# Reading a minibinder's interface with a plasmid stabilization protein

The starting design is a helical minibinder of 83 residues, set against a plasmid stabilization protein from Flavobacterium, possibly one domain of it. All structures and binding outcomes here are computational predictions from a model, not measurements.

Target: MKYVVVWSAFSQEKLDEIFEYHKFKVSYKVAKQIITKLIKGANILETNPFAGPIELLLANRKEKYYYLVCGNYKVIYSVDSTNKQVKIADVFDTRQNPTKMGK

Starting design: MRRTIAELLLIIAEDDEEFDADVLRSIVNSIASQGDSITPKEKEHLLAALKILLKRAAKKGDPEAKKLYKEIKAAIEELESLQ

The predicted pose of the binder on its target:
Amino acid sequence: MKYVVVWSAFSQEKLDEIFEYHKFKVSYKVAKQIITKLIKGANILETNPFAGPIELLLANRKEKYYYLVCGNYKVIYSVDSTNKQVKIADVFDTRQNPTKMGK
Amino acid sequence: MRRTIAELLLIIAEDDEEFDADVLRSIVNSIASQGDSITPKEKEHLLAALKILLKRAAKKGDPEAKKLYKEIKAAIEELESLQ
């Protein structure tokens, strides 16, 4: 019944960017807290993969995407019900231009 | 170029005495579900992070920490068997 949350290579790159940004701009402690919060926040999808709303900015894509909001960040994901996986596609700052969303 | 989640978690575990083992558990489960897709470097980083958490659980010694110790030790053994 439990889903496995899988972080794409692109989403891992985004976590690293987020870590470096906050380490530089605020502190090492804050950077660590944000990364921990993002990964821990996504773990709710293990038991409730459809907890997040549909991501309307990606509605015309073939794949259906959902999102979670964690602080200032959106976590974009899709659900593979056949393999019981939640695939994290992207993580980005909601204060930035959303046209830069990738996979 | 960019660090993997395994490397980031090691960095965080080294410096955060209150680092939540549930975060590390979820990543170990993700990797174990993928079979042979773990790289030697990712394996090394996850094992190092798990060993840090194992030492902290042994130090605390309460019943919850003893249960966590056993879970972490089992995850270490599972990762060591992957190749």
């Amino acid at each position: 019944m439990k889903y496995v949350v899988v972080w794409s290579a692109f989403s891992q790159e985004k976590l690293d960017e987020i870590f470096e940004y906050h380490k530089f701009k605020v502190s090492y402690k804050v950077a660590k807290q944000i990364i921990t919060k993002l990964i821990k926040g996504a773990n709710i999808l293990e038991t409730n993969p459809f907890a997040g709303p549909i991501e309307l900015l990606l509605a015309n894509r073939k794949e259906k995407y959902y999102y979670l909001v964690c602080g200032n960040y959106k976590v974009i994901y899709s659900v593979d019900s056949t393999n019981k996986q939640v695939k994290i596609a992207d993580v980005f700052d909601t204060r930035q231009n959303p046209t830069k969303m990738g996979k | 170029m960019r660090r993997t989640i395994a490397e980031l978690l090691l960095i965080i575990a080294e410096d955060d005495e209150e680092f939540d083992a549930d975060v590390l558990r979820s990543i170990v489960n993700s990797i174990a579900s993928q079979g042979d897709s773990i790289t030697p470097k990712e394996k090394e980083h996850l094992l190092a992070a798990l060993k840090i958490l194992l030492k902290r659980a042994a130090k605390k010694g309460d019943p919850e920490a003893k249960k966590l110790y056993k879970e972490i030790k089992a995850a270490i053994e599972e990762l060591e068997s992957l190749q």

The binder's opening loop meets the target's Glu13, Asp16 and Glu20. Its first helix lies against the target's Trp7, Leu15, Phe19, Tyr28 and Lys32, and its second runs past Ile39, Lys40 and Asn43 to the strand around Val5.

Each step alters the parent sequence, the best design so far. Replaced residues always belong to the binder, and the partners they touch to the target.

## 1. T4N and E44K

Thr4, in the opening loop, grazes Gln12, while Glu44, in the third helix, has no lasting partner. Do such peripheral positions matter?

The variant is expected to be a weaker binder, so the parent stays. Asn4 still grazes Gln12 and Lys44 finds no partner, leaving the decline unexplained.

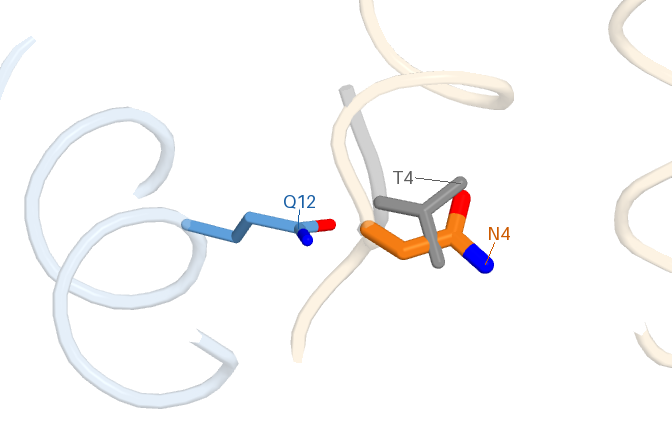
T4N beside target Gln12, with the old side chain gray, the new one orange and target residues blue. Here and below, any dashes link polar atoms that lie close in one sampled model; the discussion ignores those that don't recur across predictions.

## 2. I12Y and D20W

First-helix Ile12 rests on Lys32 and Ile35, and loop residue Asp20 forms a salt bridge with Lys40. Is there room for two aromatic rings?

A far weaker binder is expected, and the pair is dropped. No reliable pose emerges, so crowding is only a guess.

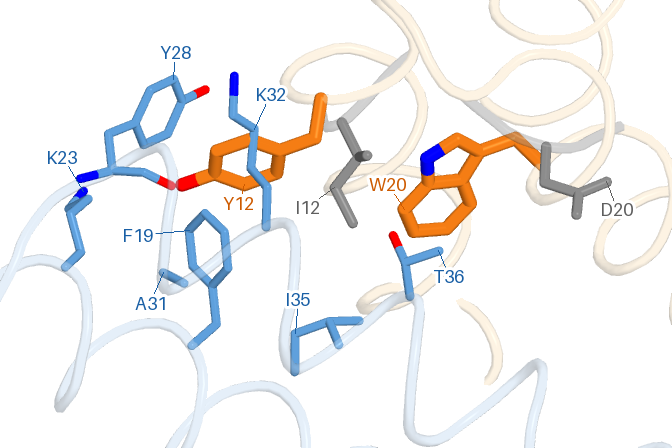
I12Y and D20W laid onto the earlier pose, with target residues including Tyr28, Lys32 and Ile35.

## 3. F19L and S26F

The binder's loop residue Phe19 brushes Thr36, and second-helix Ser26 hydrogen-bonds to Asn43. What happens when that hydroxyl becomes a ring?

This design is expected to bind far more weakly and is discarded. Leu19 makes no steady contact. Phe26 reaches Trp7, Leu15 and Ile39, but the pose shifts and the first helix loses several contacts, suggesting that the ring displaces existing packing.

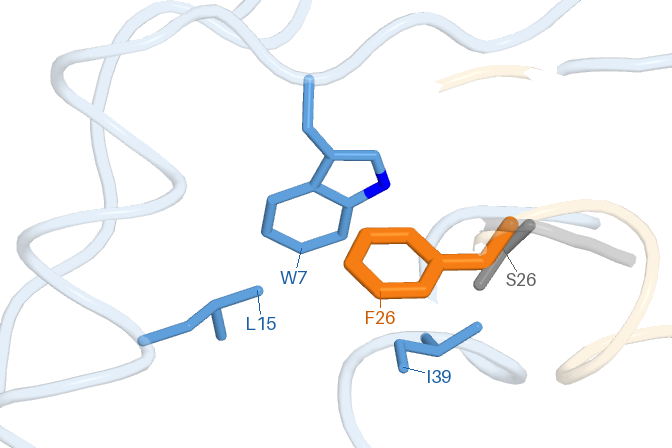
S26F with target Trp7, Leu15 and Ile39, the old binder laid onto the new pose.

## 4. I12L and S33A

Ile12 touches Lys32 and Ile35, and second-helix Ser33 sits against Val4. How do two modest replacements fare?

The result is expected to be a stronger binder and becomes the parent sequence. Leu12 keeps only Lys32, and Ala33 skims Val4, Val6 and Gln85. The binder's Ile11 gains Phe19 and Lys32, and its Ile27 gains Ile39, though other contacts lapse. Both helices may settle better, with alanine favoring helical structure, but neither replacement can be credited alone.

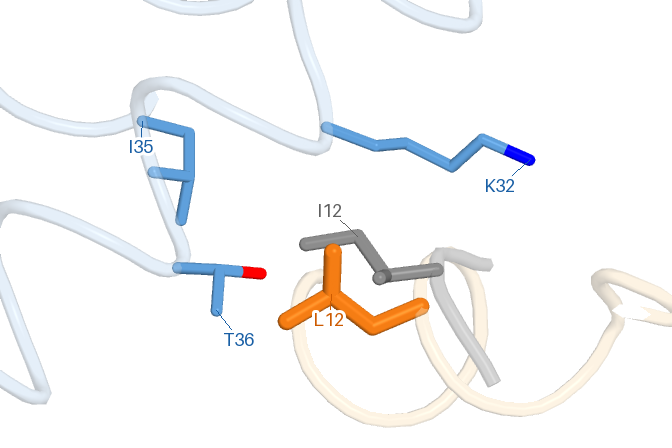
I12L near target Lys32, Ile35 and Thr36.

## 5. R2K and D22N

Arg2 lies against Glu13, Asp16 and Glu17, forming a salt bridge with Asp16. Second-helix Asp22 lightly touches Lys40 and Asn43. What follows from exchanging one charged group and neutralizing another?

The expectation is a much weaker binder, and neither replacement is kept. Lys2 pairs only with Glu17, and Asn22 just brushes Asn43. Losing a negative charge near Lys40 could add to the disturbance at the acidic patch.

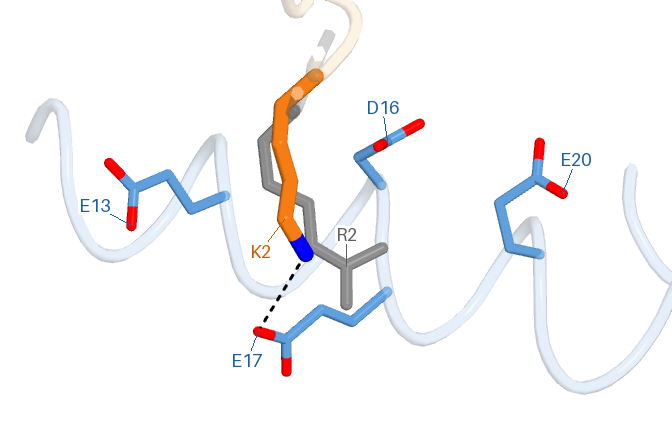
R2K among target Glu13, Asp16, Glu17 and Glu20.

## 6. D20S and S30G

Asp20 pairs with Lys40, and second-helix Ser30 now hydrogen-bonds to the backbone of Trp7. Can smaller residues do these jobs?

The variant is expected to be far weaker, leaving the parent in place. Ser20 hardly reaches Lys40, and Gly30 only skims Val4, Val5 and Val6. Two polar links disappear together, and glycine may also loosen the helix.

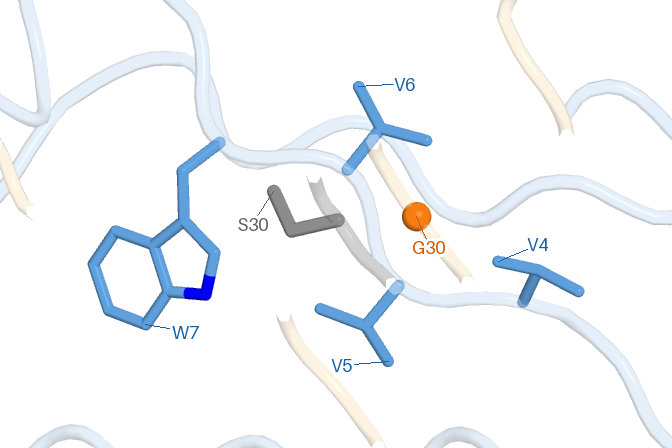
S30G beside target Val4, Val5, Val6 and Trp7.

## 7. R3K and I5L

Arg3 forms salt bridges with Asp16 and Glu20, plus a backbone hydrogen bond to Asp16. First-helix Ile5 rests on Trp7 and Gln12, with a backbone hydrogen bond to Gln12. Are close relatives interchangeable here?

Expected binding is about the same, and the parent is retained. Lys3 and Leu5 preserve all these interactions, which probably explains the tolerance.

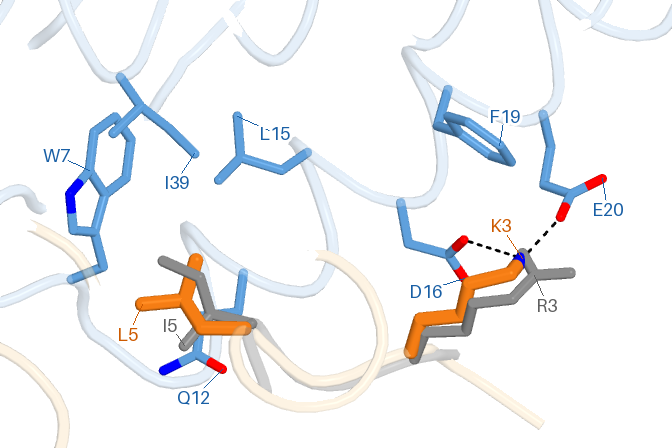
R3K and I5L with target residues including Trp7, Gln12, Asp16 and Glu20.

## 8. R3A and L8K

Arg3 holds Asp16 and Glu20, while first-helix Leu8 covers Leu15 and Phe19. Can the positive charge move from one position to the other?

A much weaker binder is expected, so the change is rejected. Lys8 does take over both salt bridges, but it leaves Leu15, Ala3 has no steady partner, and the binder's Arg2 loses Asp16. Relocating the bridges apparently cannot repay those losses.

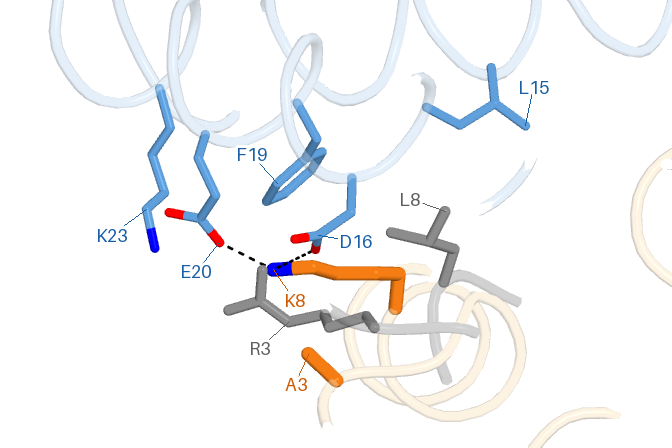
L8K and R3A with target Leu15, Asp16, Phe19, Glu20 and Lys23.

## 9. L8Y and I27D

Leu8 contacts Leu15 and Phe19, and second-helix Ile27 contacts Ile39. How does this hydrophobic surface receive a phenol and a carboxylate?

The design is expected to bind far more weakly and is set aside. Its pose is too uncertain to read, though burying polar groups here would plausibly be costly.

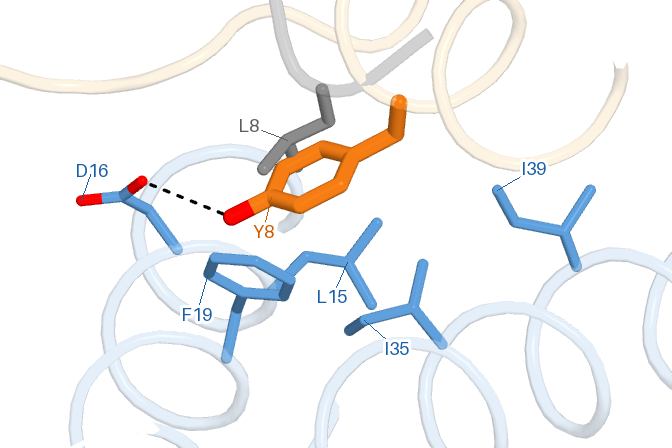
L8Y with target Leu15, Asp16, Phe19, Ile35 and Ile39.

## 10. R2K and E78R

Arg2 spans Glu13, Asp16 and Glu17, whereas fourth-helix Glu78 has no regular partner. What does Lys2 do alongside a remote charge reversal?

This combination is expected to be a weaker binder and goes no further. Lys2 touches Glu13 and pairs with Glu17, while Arg78 makes no steady contact. Losing Asp16 may contribute, but a remote effect cannot be excluded.

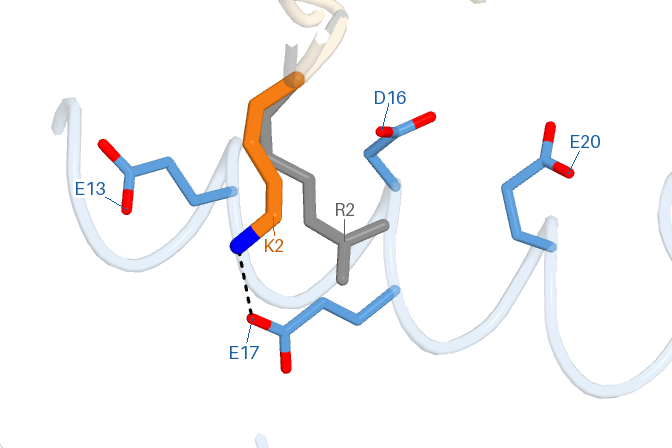
R2K facing target Glu13, Asp16, Glu17 and Glu20.

## 11. R2K and D20F

Arg2 pairs with Asp16, and Asp20 with Lys40. What happens when both are replaced?

The variant is expected to bind about as well as the parent, which stays. Lys2 touches only Glu13 and Phe20 has no lasting partner, so neither salt bridge appears indispensable. New packing may compensate: the binder's Arg3 meets Phe19, its own Phe19 meets Thr36, and its Asp22 meets Lys40.

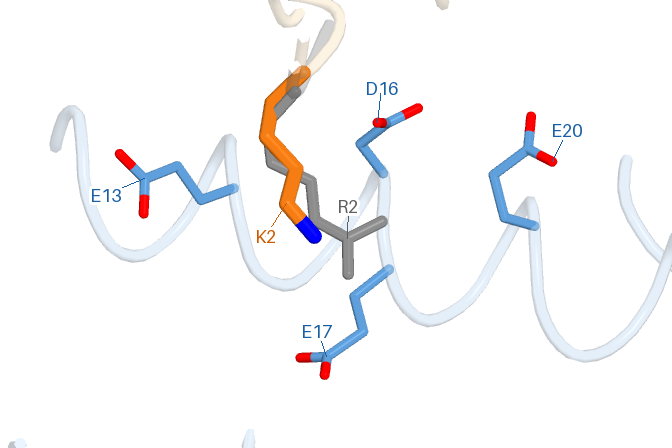
R2K alongside target Glu13, Asp16, Glu17 and Glu20.

## 12. R3K and A33P

Arg3 engages Asp16 and Glu20, and Ala33 skims Val4, Val6 and Gln85. Will the second helix accept a proline?

Expected binding is far weaker, with no dependable pose, and the pair is abandoned. Since Lys3 was tolerated in step 7, suspicion falls on proline, which lacks the backbone NH that helices use for hydrogen bonding.

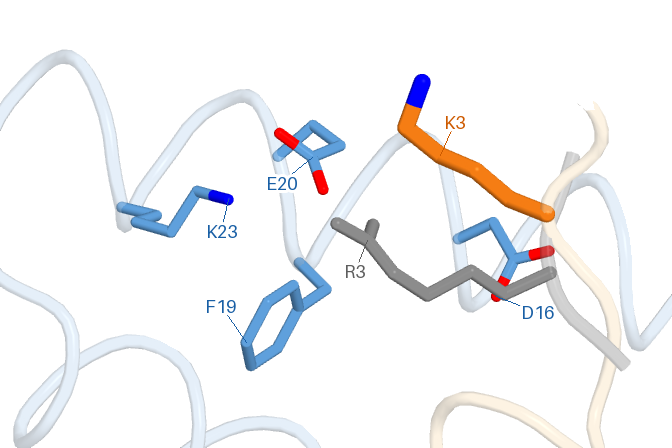
R3K with target Asp16, Phe19, Glu20 and Lys23.

## 13. M1S and I27V

Met1, at the chain's tip, grazes Asp16, and Ile27 rests on Ile39. What does trimming both do?

It yields a design expected to be a stronger binder, and both replacements carry forward. Ser1 has no steady partner, and Val27 still meets Ile39. A smaller hydrophobic side chain seems sufficient there, although the contacts do not explain the gain.

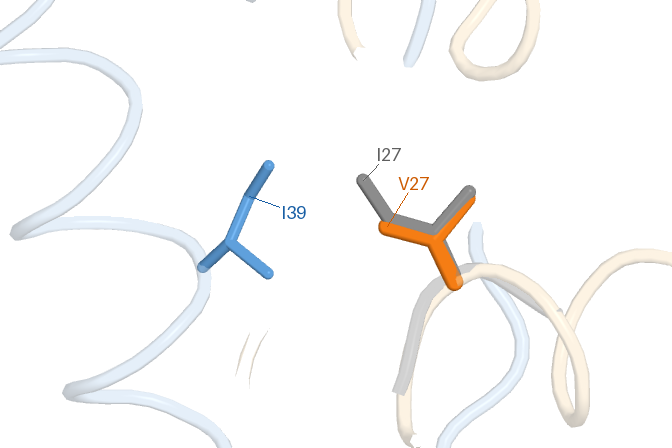
I27V beside target Ile39.

## 14. L8Q and S26T

Leu8 covers Leu15 and Phe19, and Ser26 hydrogen-bonds to Asn43. Can glutamine and threonine stand in?

The variant is expected to be a far weaker binder and is not kept. Gln8 retains only Phe19, Thr26 meets Ile39 in place of Asn43, and salt bridges to Asp16 and Lys32 disappear. Both positions look demanding, though neither has been changed alone.

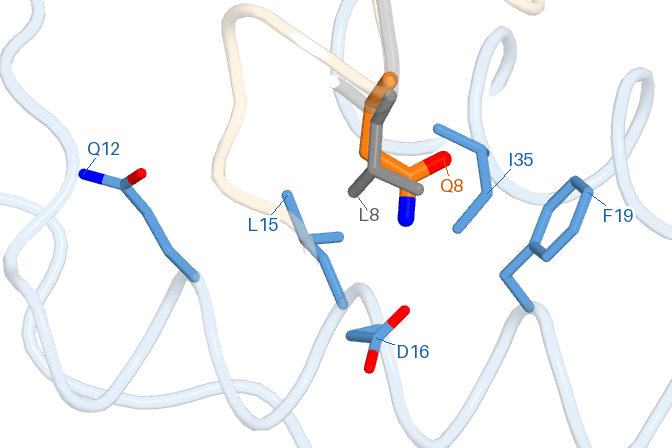
L8Q with target Gln12, Leu15, Asp16, Phe19 and Ile35.

## 15. I5L and E18F

In this parent, Ile5 reaches Trp7, Gln12, Leu15 and Ile39, while loop residue Glu18 has no steady partner. How does Leu5 fare beside a new aromatic residue?

A stronger binder is expected, and it becomes the parent. Leu5 keeps only Trp7 and Gln12, and Phe18 makes no lasting contact. However, the binder's Asp22 gains Lys40, and its Val23 gains Thr36 and Lys40. Phe18 may act indirectly, through the loop's shape.

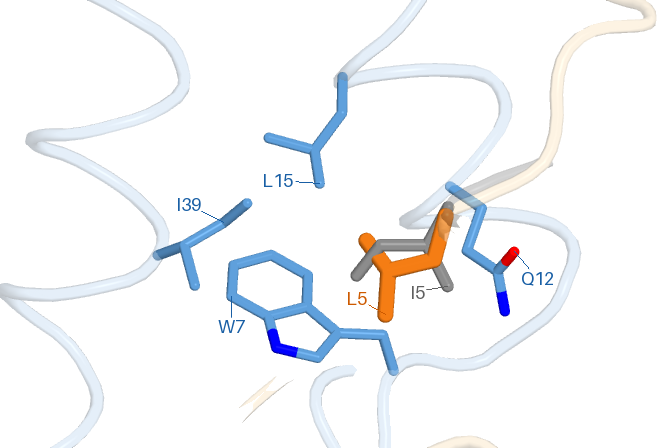
I5L with target Trp7, Gln12, Leu15 and Ile39.

## 16. L5I and A32L

Leu5 touches Trp7 and Gln12, and second-helix Ala32 has no regular partner. What comes of restoring isoleucine while enlarging position 32?

This variant is expected to be stronger and is adopted. Ile5 regains Leu15 and Ile39, and the binder's Val27 recovers its contact with Ile39, while Leu32 finds no partner. Fuller packing may help, as may leucine's effect on the binder's own fold.

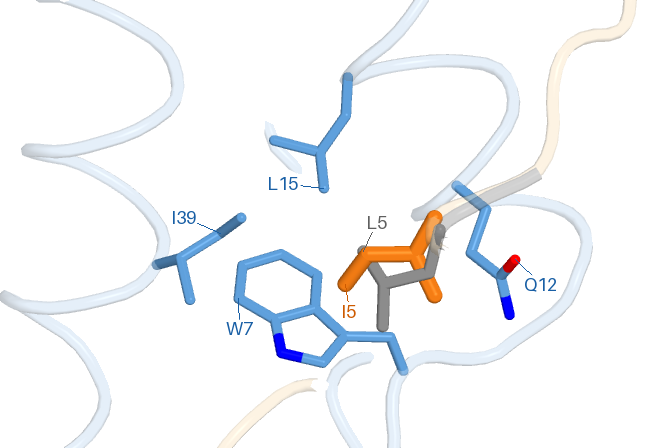
L5I with target Trp7, Gln12, Leu15 and Ile39.

## 17. R2N and I11W

Arg2 now touches only Glu13, and first-helix Ile11 lies against Phe19 and Tyr28. Does an indole suit these aromatic neighbors?

The design is expected to be a weaker binder, so the parent stands. Both new residues keep the old partners, but the binder's Ile5 loses Leu15 and its Val27 loses Ile39. Tryptophan's bulk may disturb that packing, or the lost positive charge may matter.

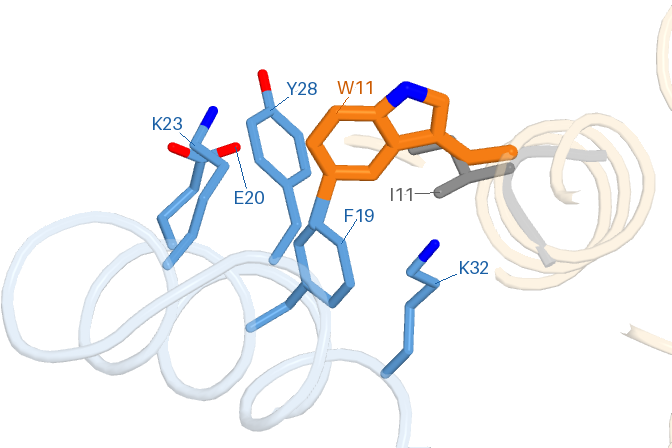
I11W with target Phe19, Glu20, Lys23, Tyr28 and Lys32.

## What this target favors

The best design comes from step 16 and carries M1S, I12L, E18F, I27V, A32L and S33A. It is expected to be a far stronger binder than the start, with a confidently predicted interface.

Final design: SRRTIAELLLILAEDDEFFDADVLRSVVNSILAQGDSITPKEKEHLLAALKILLKRAAKKGDPEAKKLYKEIKAAIEELESLQ

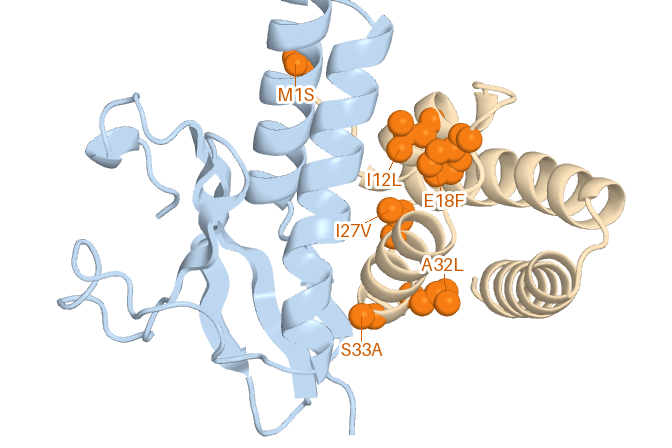
The final complex, with the target pale blue, the binder pale orange and side chains that differ from the start as orange spheres.

The predictions favor an aliphatic center on the binder: Ile5 against Trp7, Leu15 and Ile39, Leu8 against Leu15 and Phe19, Ile11 against Phe19 and Tyr28, Leu12 against Lys32, and Val23 and Val27 against Ile39. Around it, they favor a positive residue at binder position 3 for Asp16 and Glu20, and small serines at 26 and 30 for Asn43 and the Trp7 backbone. The binder's Asp15 and Asp20 complement Lys32 and Lys40, although the latter bridge can be spared. Its Phe18 and Leu32 together improve predicted binding without steady target contact.

The predictions disfavor polar residues at binder positions 8 and 27, large rings at 11, 12 and 26, and glycine or proline in the second helix. Because replacements came in pairs, each of these preferences remains an inference.